The target is the protein ElaA.

Target sequence: MEWKLKKFKELSVEEMYEILRVRDQVFIVEQECPYQDIDSKDKNAYHLFAHDNDAIIAYLRILEKGVSYDEISIGRVLINKDYRGKGLARELMLKAIEFIENNMNEKEIKISAQAYLLDFYRSLGFNEVSDVYLEDNIPHIDMLYKKNI

Starting binder: QRDRRRSRRQRLRMSEADFEEFMRAYERMLRRMARDADDEFGGLSEEQIERHMRWMRRYFREHGFYEDFSQ

A model of the two together, with the target as the first chain:
């Protein structure tokens, strides 16, 4: 298993295909939620993922300030269903937070979290900053991480 | 500041029938995800899904939901 972090233009065609395939599987097929997953935000994002052979195991994207929120944001957080139950979601998020803090020198991260994952994101230091809202008929809450001692 | 955020998202009006249909569809989605036999993010055990669905029902009764149209 190998971890990679790449800007859009650094992705190979094969990497891009597998990223989009696993996002389709998780967010559209598993959730039975037809929506426009491929958006222009991918083109200027950092793509953080774990890879084993031909498979994407874990994935998220990091969006710069001003793209979705004034703050840095993380989105498209997923673990490939065949690799779940191994603690990879926490490892994935911690790697993203580390990169944001150490390489981007940013202290705040804002996400649009699915509401059923509230406790997971709280355990990583995120706190709710909005009401519950529906996005594509799925309940969401905005959550904010602030680096703080 | 908060008023400005509420004007970007508007309260969703739902009939009781529409709300129940939404809640059934949402629960089905969570249970399909749980069939993959892991709880990687911590939210997909039978007990956690039931607790979340109860929380959502209370939340809707007390606060309603909002729809994000600012995308």
């Amino acid at each position: 298993m190998e971890w990679k972090l790449k800007k859009f233009k650094e992705l190979s065609v094969e990497e891009m295909y597998e990223i989009l395939r696993v996002r389709d599987q998780v967010f559209i097929v598993e959730q039975e939620c037809p929506y426009q997953d491929i958006d222009s935000k991918d083109k200027n994002a950092y793509h953080l993922f774990a890879h084993d052979n031909d498979a994407i195991i874990a994935y998220l994207r990091i969006l710069e300030k001003g793209v979705s929120y004034d703050e840095i944001s993380i989105g498209r957080v997923l673990i490939n269903k065949d690799y779940r139950g191994k603690g990879l979601a926490r490892e994935l998020m911690l790697k993203a937070i580390e990169f944001i803090e150490n390489n981007m020198n940013e202290k705040e991260i804002k996400i649009s979290a699915q509401a059923y994952l509230l406790d997971f994101y709280r355990s990583l230091g995120f706190n709710e900053v909005s009401d519950v809202y529906l996005e594509d008929n799925i309940p969401h809450i905005d959550m904010l991480y602030k680096k703080n001692i | 500041q908060r008023d400005r955020r509420r004007s970007r998202r508007q309260r969703l009006r739902m009939s009781e029938a529409d709300f129940e249909e939404f809640m059934r569809a949402y629960e089905r989605m969570l249970r399909r995800m749980a069939r993959d036999a892991d709880d990687e993010f911590g939210g997909l055990s039978e007990e956690q899904i039931e607790r979340h669905m109860r929380w959502m029902r209370r939340y809707f009764r007390e606060h309603g939901f909002y729809e994000d149209f600012s995308q």

All structures and binding effects here are computer predictions, not measurements.

Problem: Binder loop residue F41 nestles among target V77, A89, L117 and F120, W55 in helix 3 touches target V132, and loop residue D68 lies near target E135. What do F41→W, W55→A and D68→N do?

Solution: The predicted effect is negative, so the starting design stays. W41 adds target L78 and I79, and N68 removes a like-charge pairing, but A55 loses contact. Losing that tryptophan's broad surface may outweigh the gains.

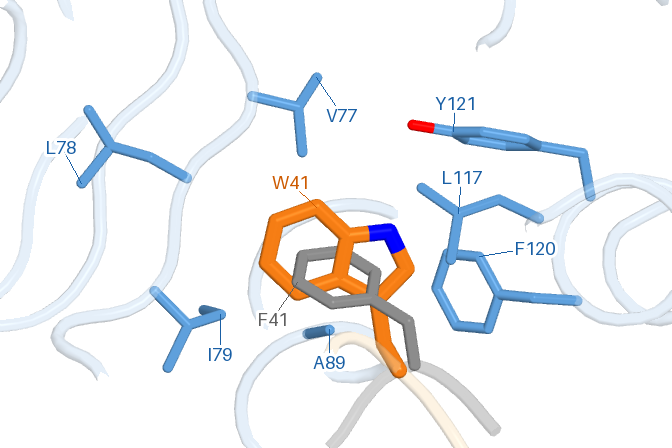
F41→W among target V77, L117 and F120, with the old side chain gray, the new orange and target residues blue. The close-ups each come from a single predicted structure, whose polar contacts are dashed; only those that persist from model to model count as bonds in the text.

Problem: Binder Y26 in helix 2 touches target P139, while loop residues D38 and Y66 meet target R84 and the D131–L134 stretch, respectively. How do Y26→L, D38→R and Y66→H fare?

Solution: They are expected to hurt greatly and are dropped. The binder cannot be placed reliably, so contacts offer no explanation.

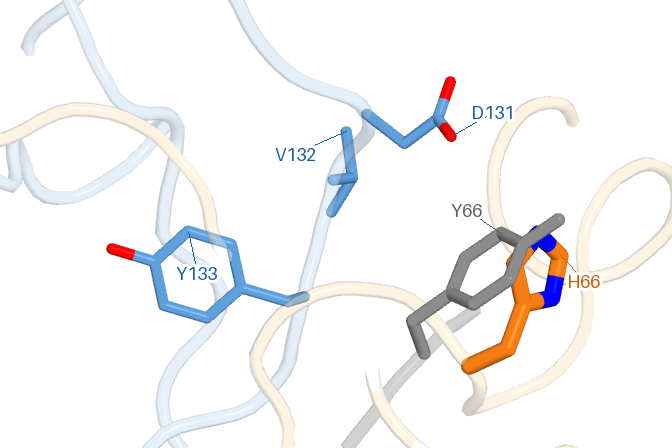
Y66→H, overlaid on the earlier pose, beside target D131, V132 and Y133.

Problem: Binder Y59 in helix 3 rests against target V132 and hydrogen-bonds to its backbone. What does Y59→Q do?

Solution: The predicted effect is positive, making this the best design so far. Q59 touches V132 without the hydrogen bond, and binder W55 reaches target L118. A slimmer side chain may let the helix settle better.

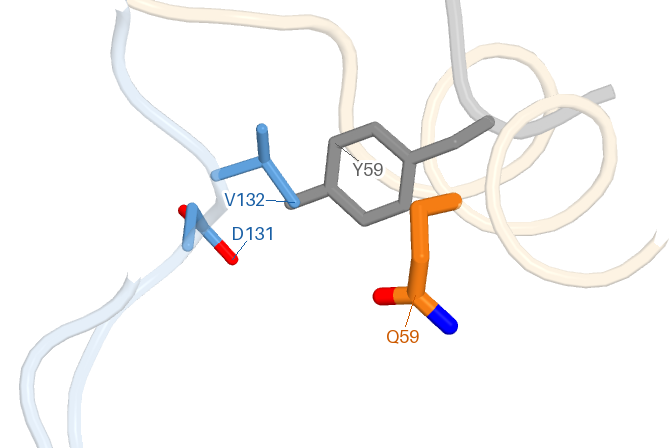
Y59→Q beside target D131 and V132.

Problem: In binder helix 1, R6 touches target Y69 and S7 has no lasting partner. F22 in helix 2 meets target L134 and P139. What about R6→S, S7→G and F22→Y?

Solution: This step is expected to hurt and is discarded. Y22 bonds to the backbone of target N137 but leaves P139, and S6 loses Y69. Glycine may also loosen helix 1.

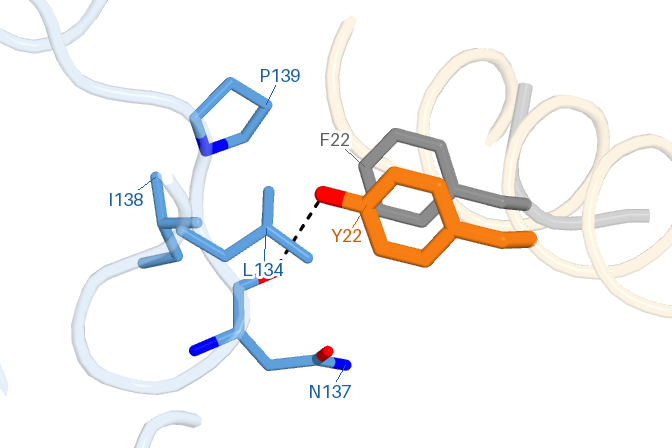
F22→Y near target L134, N137 and P139.

Problem: Binder D3 in helix 1 and D36 in helix 2 lack steady contacts, while R6 touches target Y69. What follows from D3→F, R6→S and D36→N?

Solution: The predicted effect is neutral, and nothing is kept. The binder shifts, S6 loses Y69, F3 finds no partner, and the N36 backbone bonds to target R84. Gains and losses may cancel.

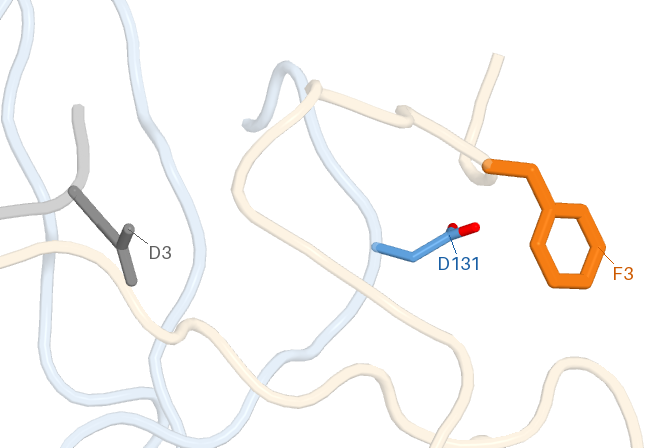
D3→F near target D131, with the old binder overlaid on the new pose.

Problem: Binder M29 in helix 2 currently lacks a steady partner. In the following loop, A37 touches target R84 and E40 grazes target R90, L117 and F120. How do M29→W, A37→N and E40→P fare?

Solution: They are expected to help, and all are carried forward. In a shifted pose, W29 lies against target Q31 and I138, N37 hydrogen-bonds with target K81 and R84, and P40 pairs backbones with target I79. Tryptophan may fill space while proline steadies the loop, but no single replacement can be credited.

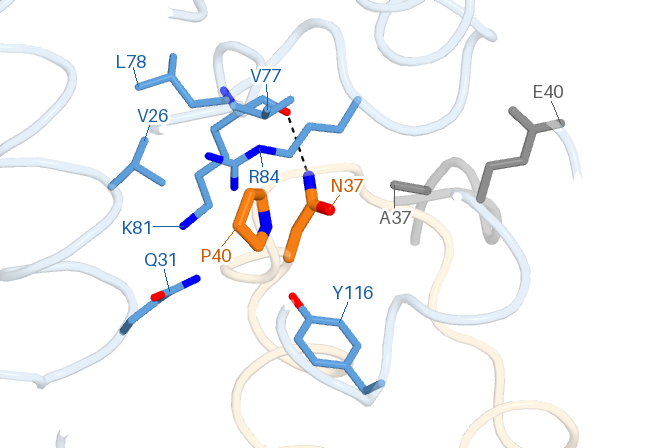
E40→P and A37→N near target V26, L78, K81 and R84, with the old binder overlaid on the new pose.

Problem: In the binder's loops, D39 contacts target R84 and Y116, P40 bonds to target I79, and Y66 pairs backbones with target V132 and L134. What do D39→P, P40→V and Y66→L do?

Solution: The predicted effect is strongly negative, and they are dropped. The binder moves, P39 takes over the I79 bond, and L66 disengages. The lost pairing along the target strand is a plausible cause.

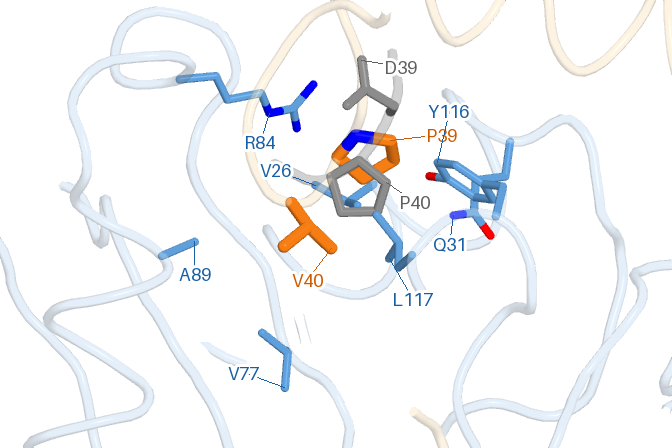
P40→V and D39→P near target V26, Q31, R84 and L117.

Problem: Binder L30 in helix 2 leans on target Y116. Does L30→I matter?

Solution: It is expected to hurt, so leucine stays. I30 still touches Y116, but binder M33 no longer does. Isoleucine branches nearer the backbone, which may disturb packing around the ring.

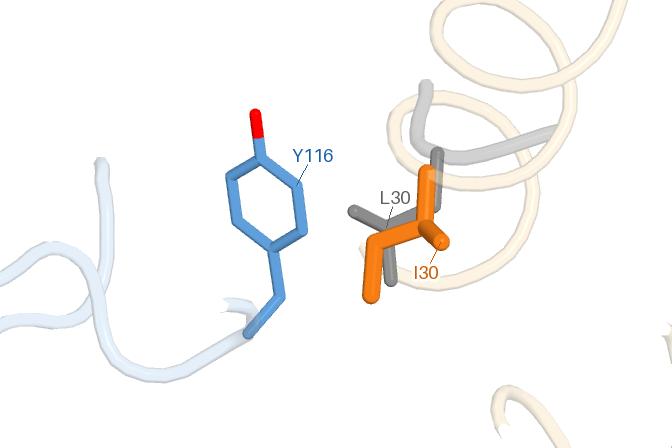
L30→I beside target Y116.

Problem: Binder loop residue L12 sits against target L134. What happens with L12→Y?

Solution: Leucine is retained, as the predicted effect is negative. Y12 loses contact, the pose shifts, and binder R5 and R9 leave target Y69 and Y133, respectively. The ring may be too bulky here.

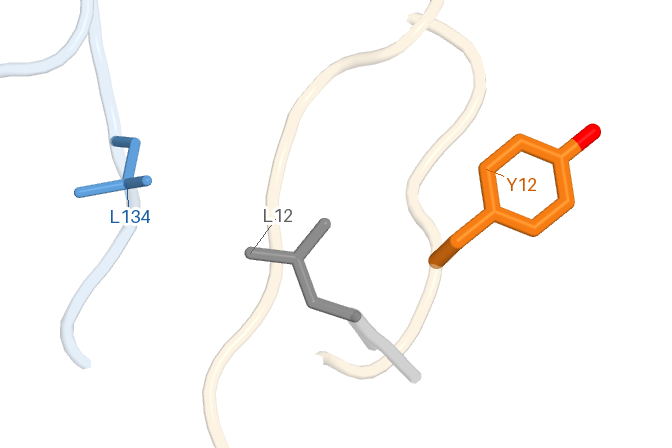
L12→Y beside target L134.

Problem: In the binder's loops, N37 bonds to target K81 and R84, P40 bonds to target I79, and E67 brushes target L134. What about N37→I, P40→I and E67→R?

Solution: They are expected to hurt and are set aside. All three new residues only skim the target, and the bonds at binder positions 37 and 40 vanish. That loop's shape probably matters more than added hydrophobic bulk.

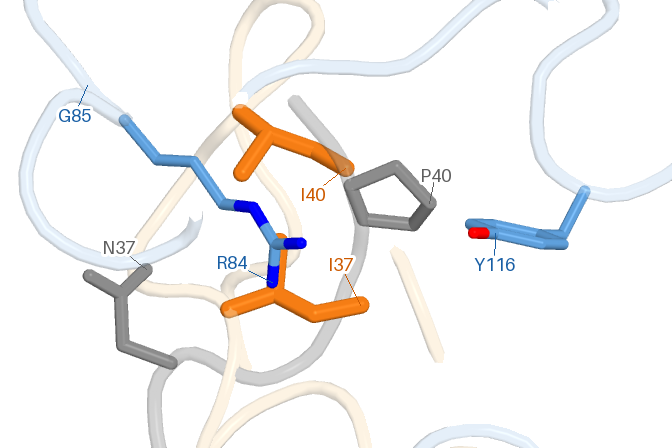
P40→I and N37→I near target R84, G85 and Y116, with the old binder overlaid on the new pose.

Problem: Binder D3 in helix 1 has no steady partner. What does reversing its charge with D3→R do?

Solution: Predicted binding is essentially unchanged, and D3 stays. R3 merely grazes target D70, apparently too little for the opposite charges to matter.

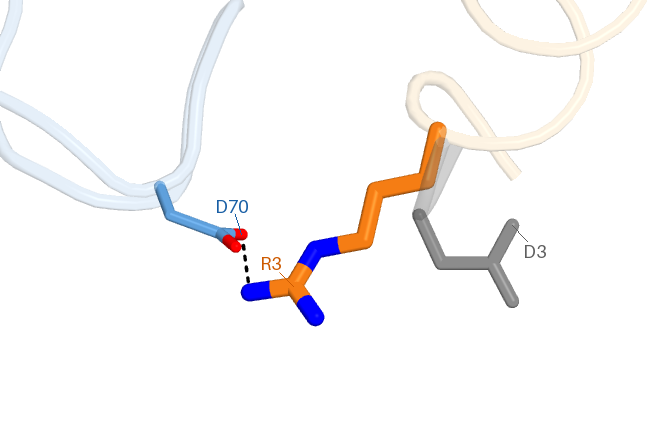
D3→R near target D70.

Problem: Binder loop residue R9 bonds to target Y133 and forms a salt bridge with target D142. D36 in helix 2 bonds to target K81, and loop residue E67 brushes target L134. How do R9→N, D36→T and E67→R fare?

Solution: A large negative effect is predicted, so none is kept. All three lose contact as the binder shifts. Asparagine lacks arginine's reach and charge, which may account for part of the loss.

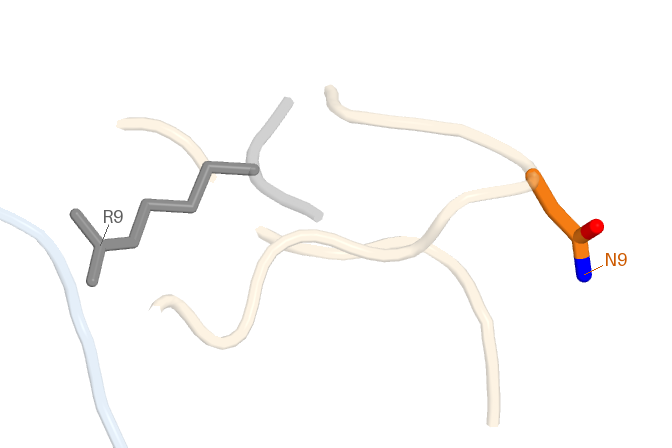
R9→N, with the old binder overlaid on the new pose and no target residue close enough to draw.

Problem: Binder R6 in helix 1 now has no steady partner, and F22 in helix 2 touches target L134 and P139. Loop residue F41 sits among target V77, A89, L117, F120 and Y121. What do R6→S, F22→Y and F41→L do?

Solution: They are expected to help and join the best design so far. Y22 bonds to the backbone of target N137, this time keeping P139. L41 keeps those neighbors except Y121, and may fit them more easily. The other two replacements lost earlier alongside S7→G, so their context seems to matter.

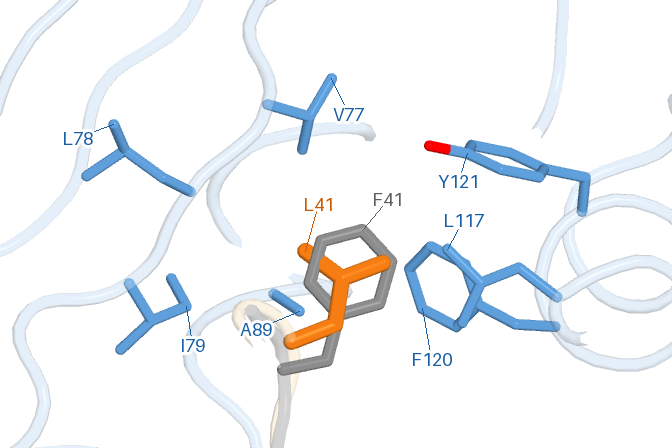
F41→L among target V77, A89, L117 and F120.

Problem: Binder Y22 in helix 2 bonds to target N137, loop residue P40 contacts target V26, L78 and I79, and M56 in helix 3 touches target V132 and P139. What follows from Y22→F, P40→E and M56→Y?

Solution: The step is expected to hurt badly and is discarded. Y56 keeps the same partners, but the pose shifts and the N137 and I79 bonds disappear. Losing both the tyrosine hydroxyl and proline's rigidity may be responsible.

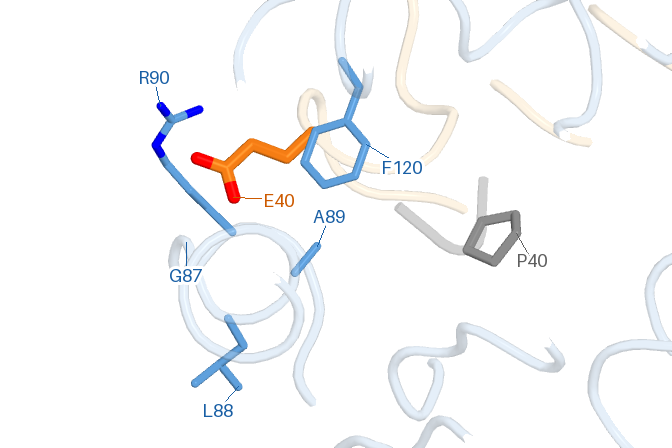
P40→E near target G87 and F120, with the old binder overlaid on the new pose.

Problem: Binder loop residue R9 holds target Y133 and D142, loop residue N37 bonds to target K81 and R84, and Q59 in helix 3 touches target V132. What about R9→E, N37→Y and Q59→M?

Solution: The predicted effect is sharply negative, and all are dropped. M59 keeps V132, but E9 detaches and Y37 only brushes R84. Repulsion between E9 and the acidic D142 may compound the lost hydrogen bonds.

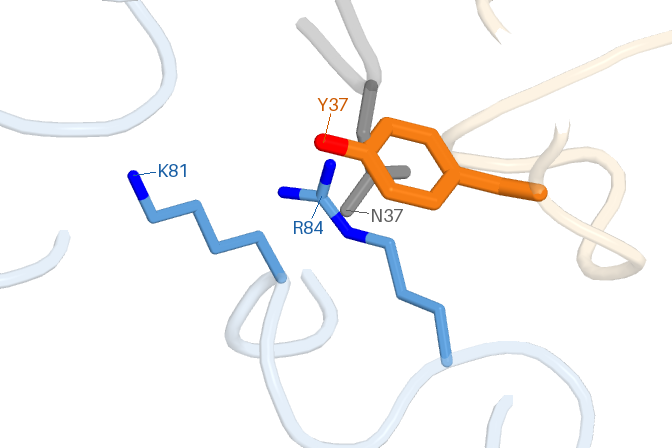
N37→Y near target K81 and R84, with the old binder overlaid on the new pose.

Problem: Binder loop residue R9 pairs with target D142, nearby L12 touches target L134, and R51 in helix 3 pairs with target D119. How do R9→V, L12→M and R51→Y fare?

Solution: They are expected to hurt severely and are not kept. M12 retains L134, but both salt bridges go, as do binder Y66's backbone bonds. The target's acidic residues probably favor positive partners.

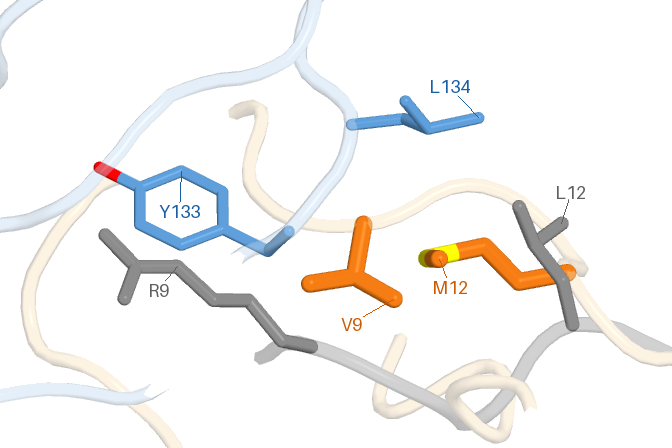
R9→V and L12→M near target Y133 and L134, with the old binder overlaid on the new pose.

Problem: Binder loop residue R9 engages target Y133 and D142. What does R9→Y do alone?

Solution: Its predicted effect is strongly negative, so arginine stays. Y9 still lies against Y133 and hydrogen-bonds to D142, suggesting that a neutral bond cannot stand in for the salt bridge.

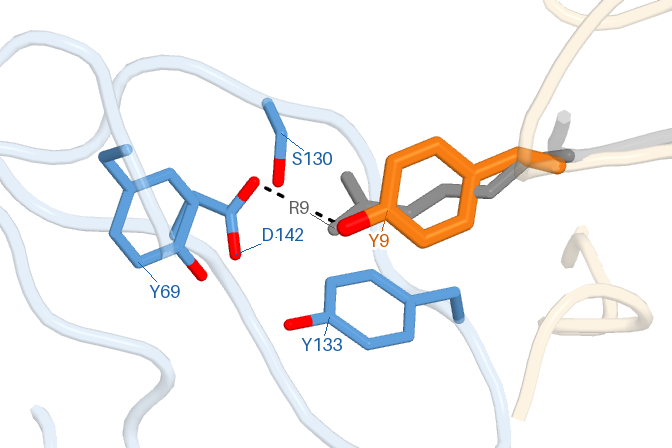
R9→Y beside target Y133 and D142.

Problem: Binder R5 in helix 1 bonds to target Y69 and forms a salt bridge with target E135. What happens with R5→F?

Solution: It is expected to hurt and is dropped. F5 makes no lasting contact, probably because its ring supplies neither the charge nor the hydrogen bond.

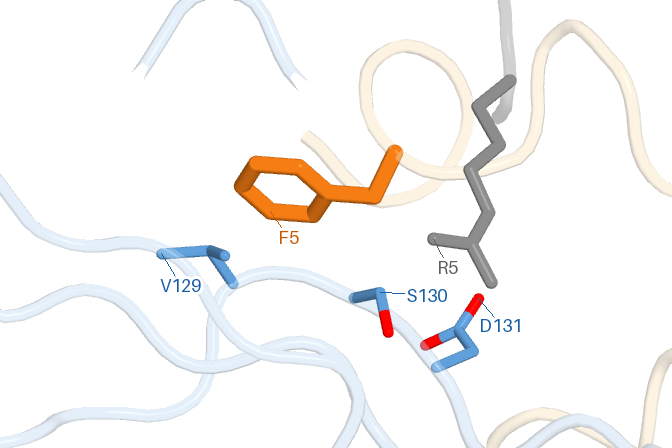
R5→F near target V129, S130 and D131, with the old binder overlaid on the new pose.

The best design overall carries R6→S, F22→Y, M29→W, A37→N, E40→P, F41→L and Y59→Q, and is predicted to bind far better than the start.

Final binder: QRDRRSSRRQRLRMSEADFEEYMRAYERWLRRMARDNDDPLGGLSEEQIERHMRWMRRQFREHGFYEDFSQ

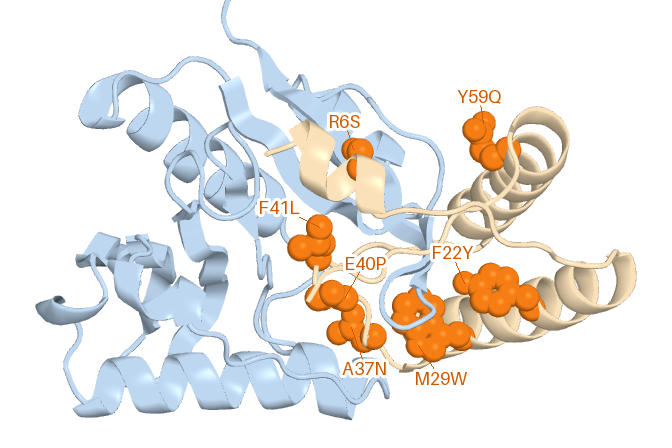
The final complex, with the target pale blue, the binder pale orange and side chains that differ from the start as orange spheres.

The predictions favor arginine at binder position 9, facing target Y133 and D142, and at position 5, facing target Y69 and E135. Single replacements also favor leucine over tyrosine at 12, leucine over isoleucine at 30, and glutamine over tyrosine at 59, against target L134, Y116 and V132, respectively.

Combined replacements give less certain support to binder W29 against target Q31 and I138, Y22 bonding to target N137, and a loop with polar N37, rigid P40 and hydrophobic L41 beside target V77–R84. They also favor keeping binder W55 on target V132 and binder Y66 paired with the target strand. The changes to avoid are those that remove the arginine salt bridges, crowd the leucine contacts or break the loops' backbone hydrogen bonds.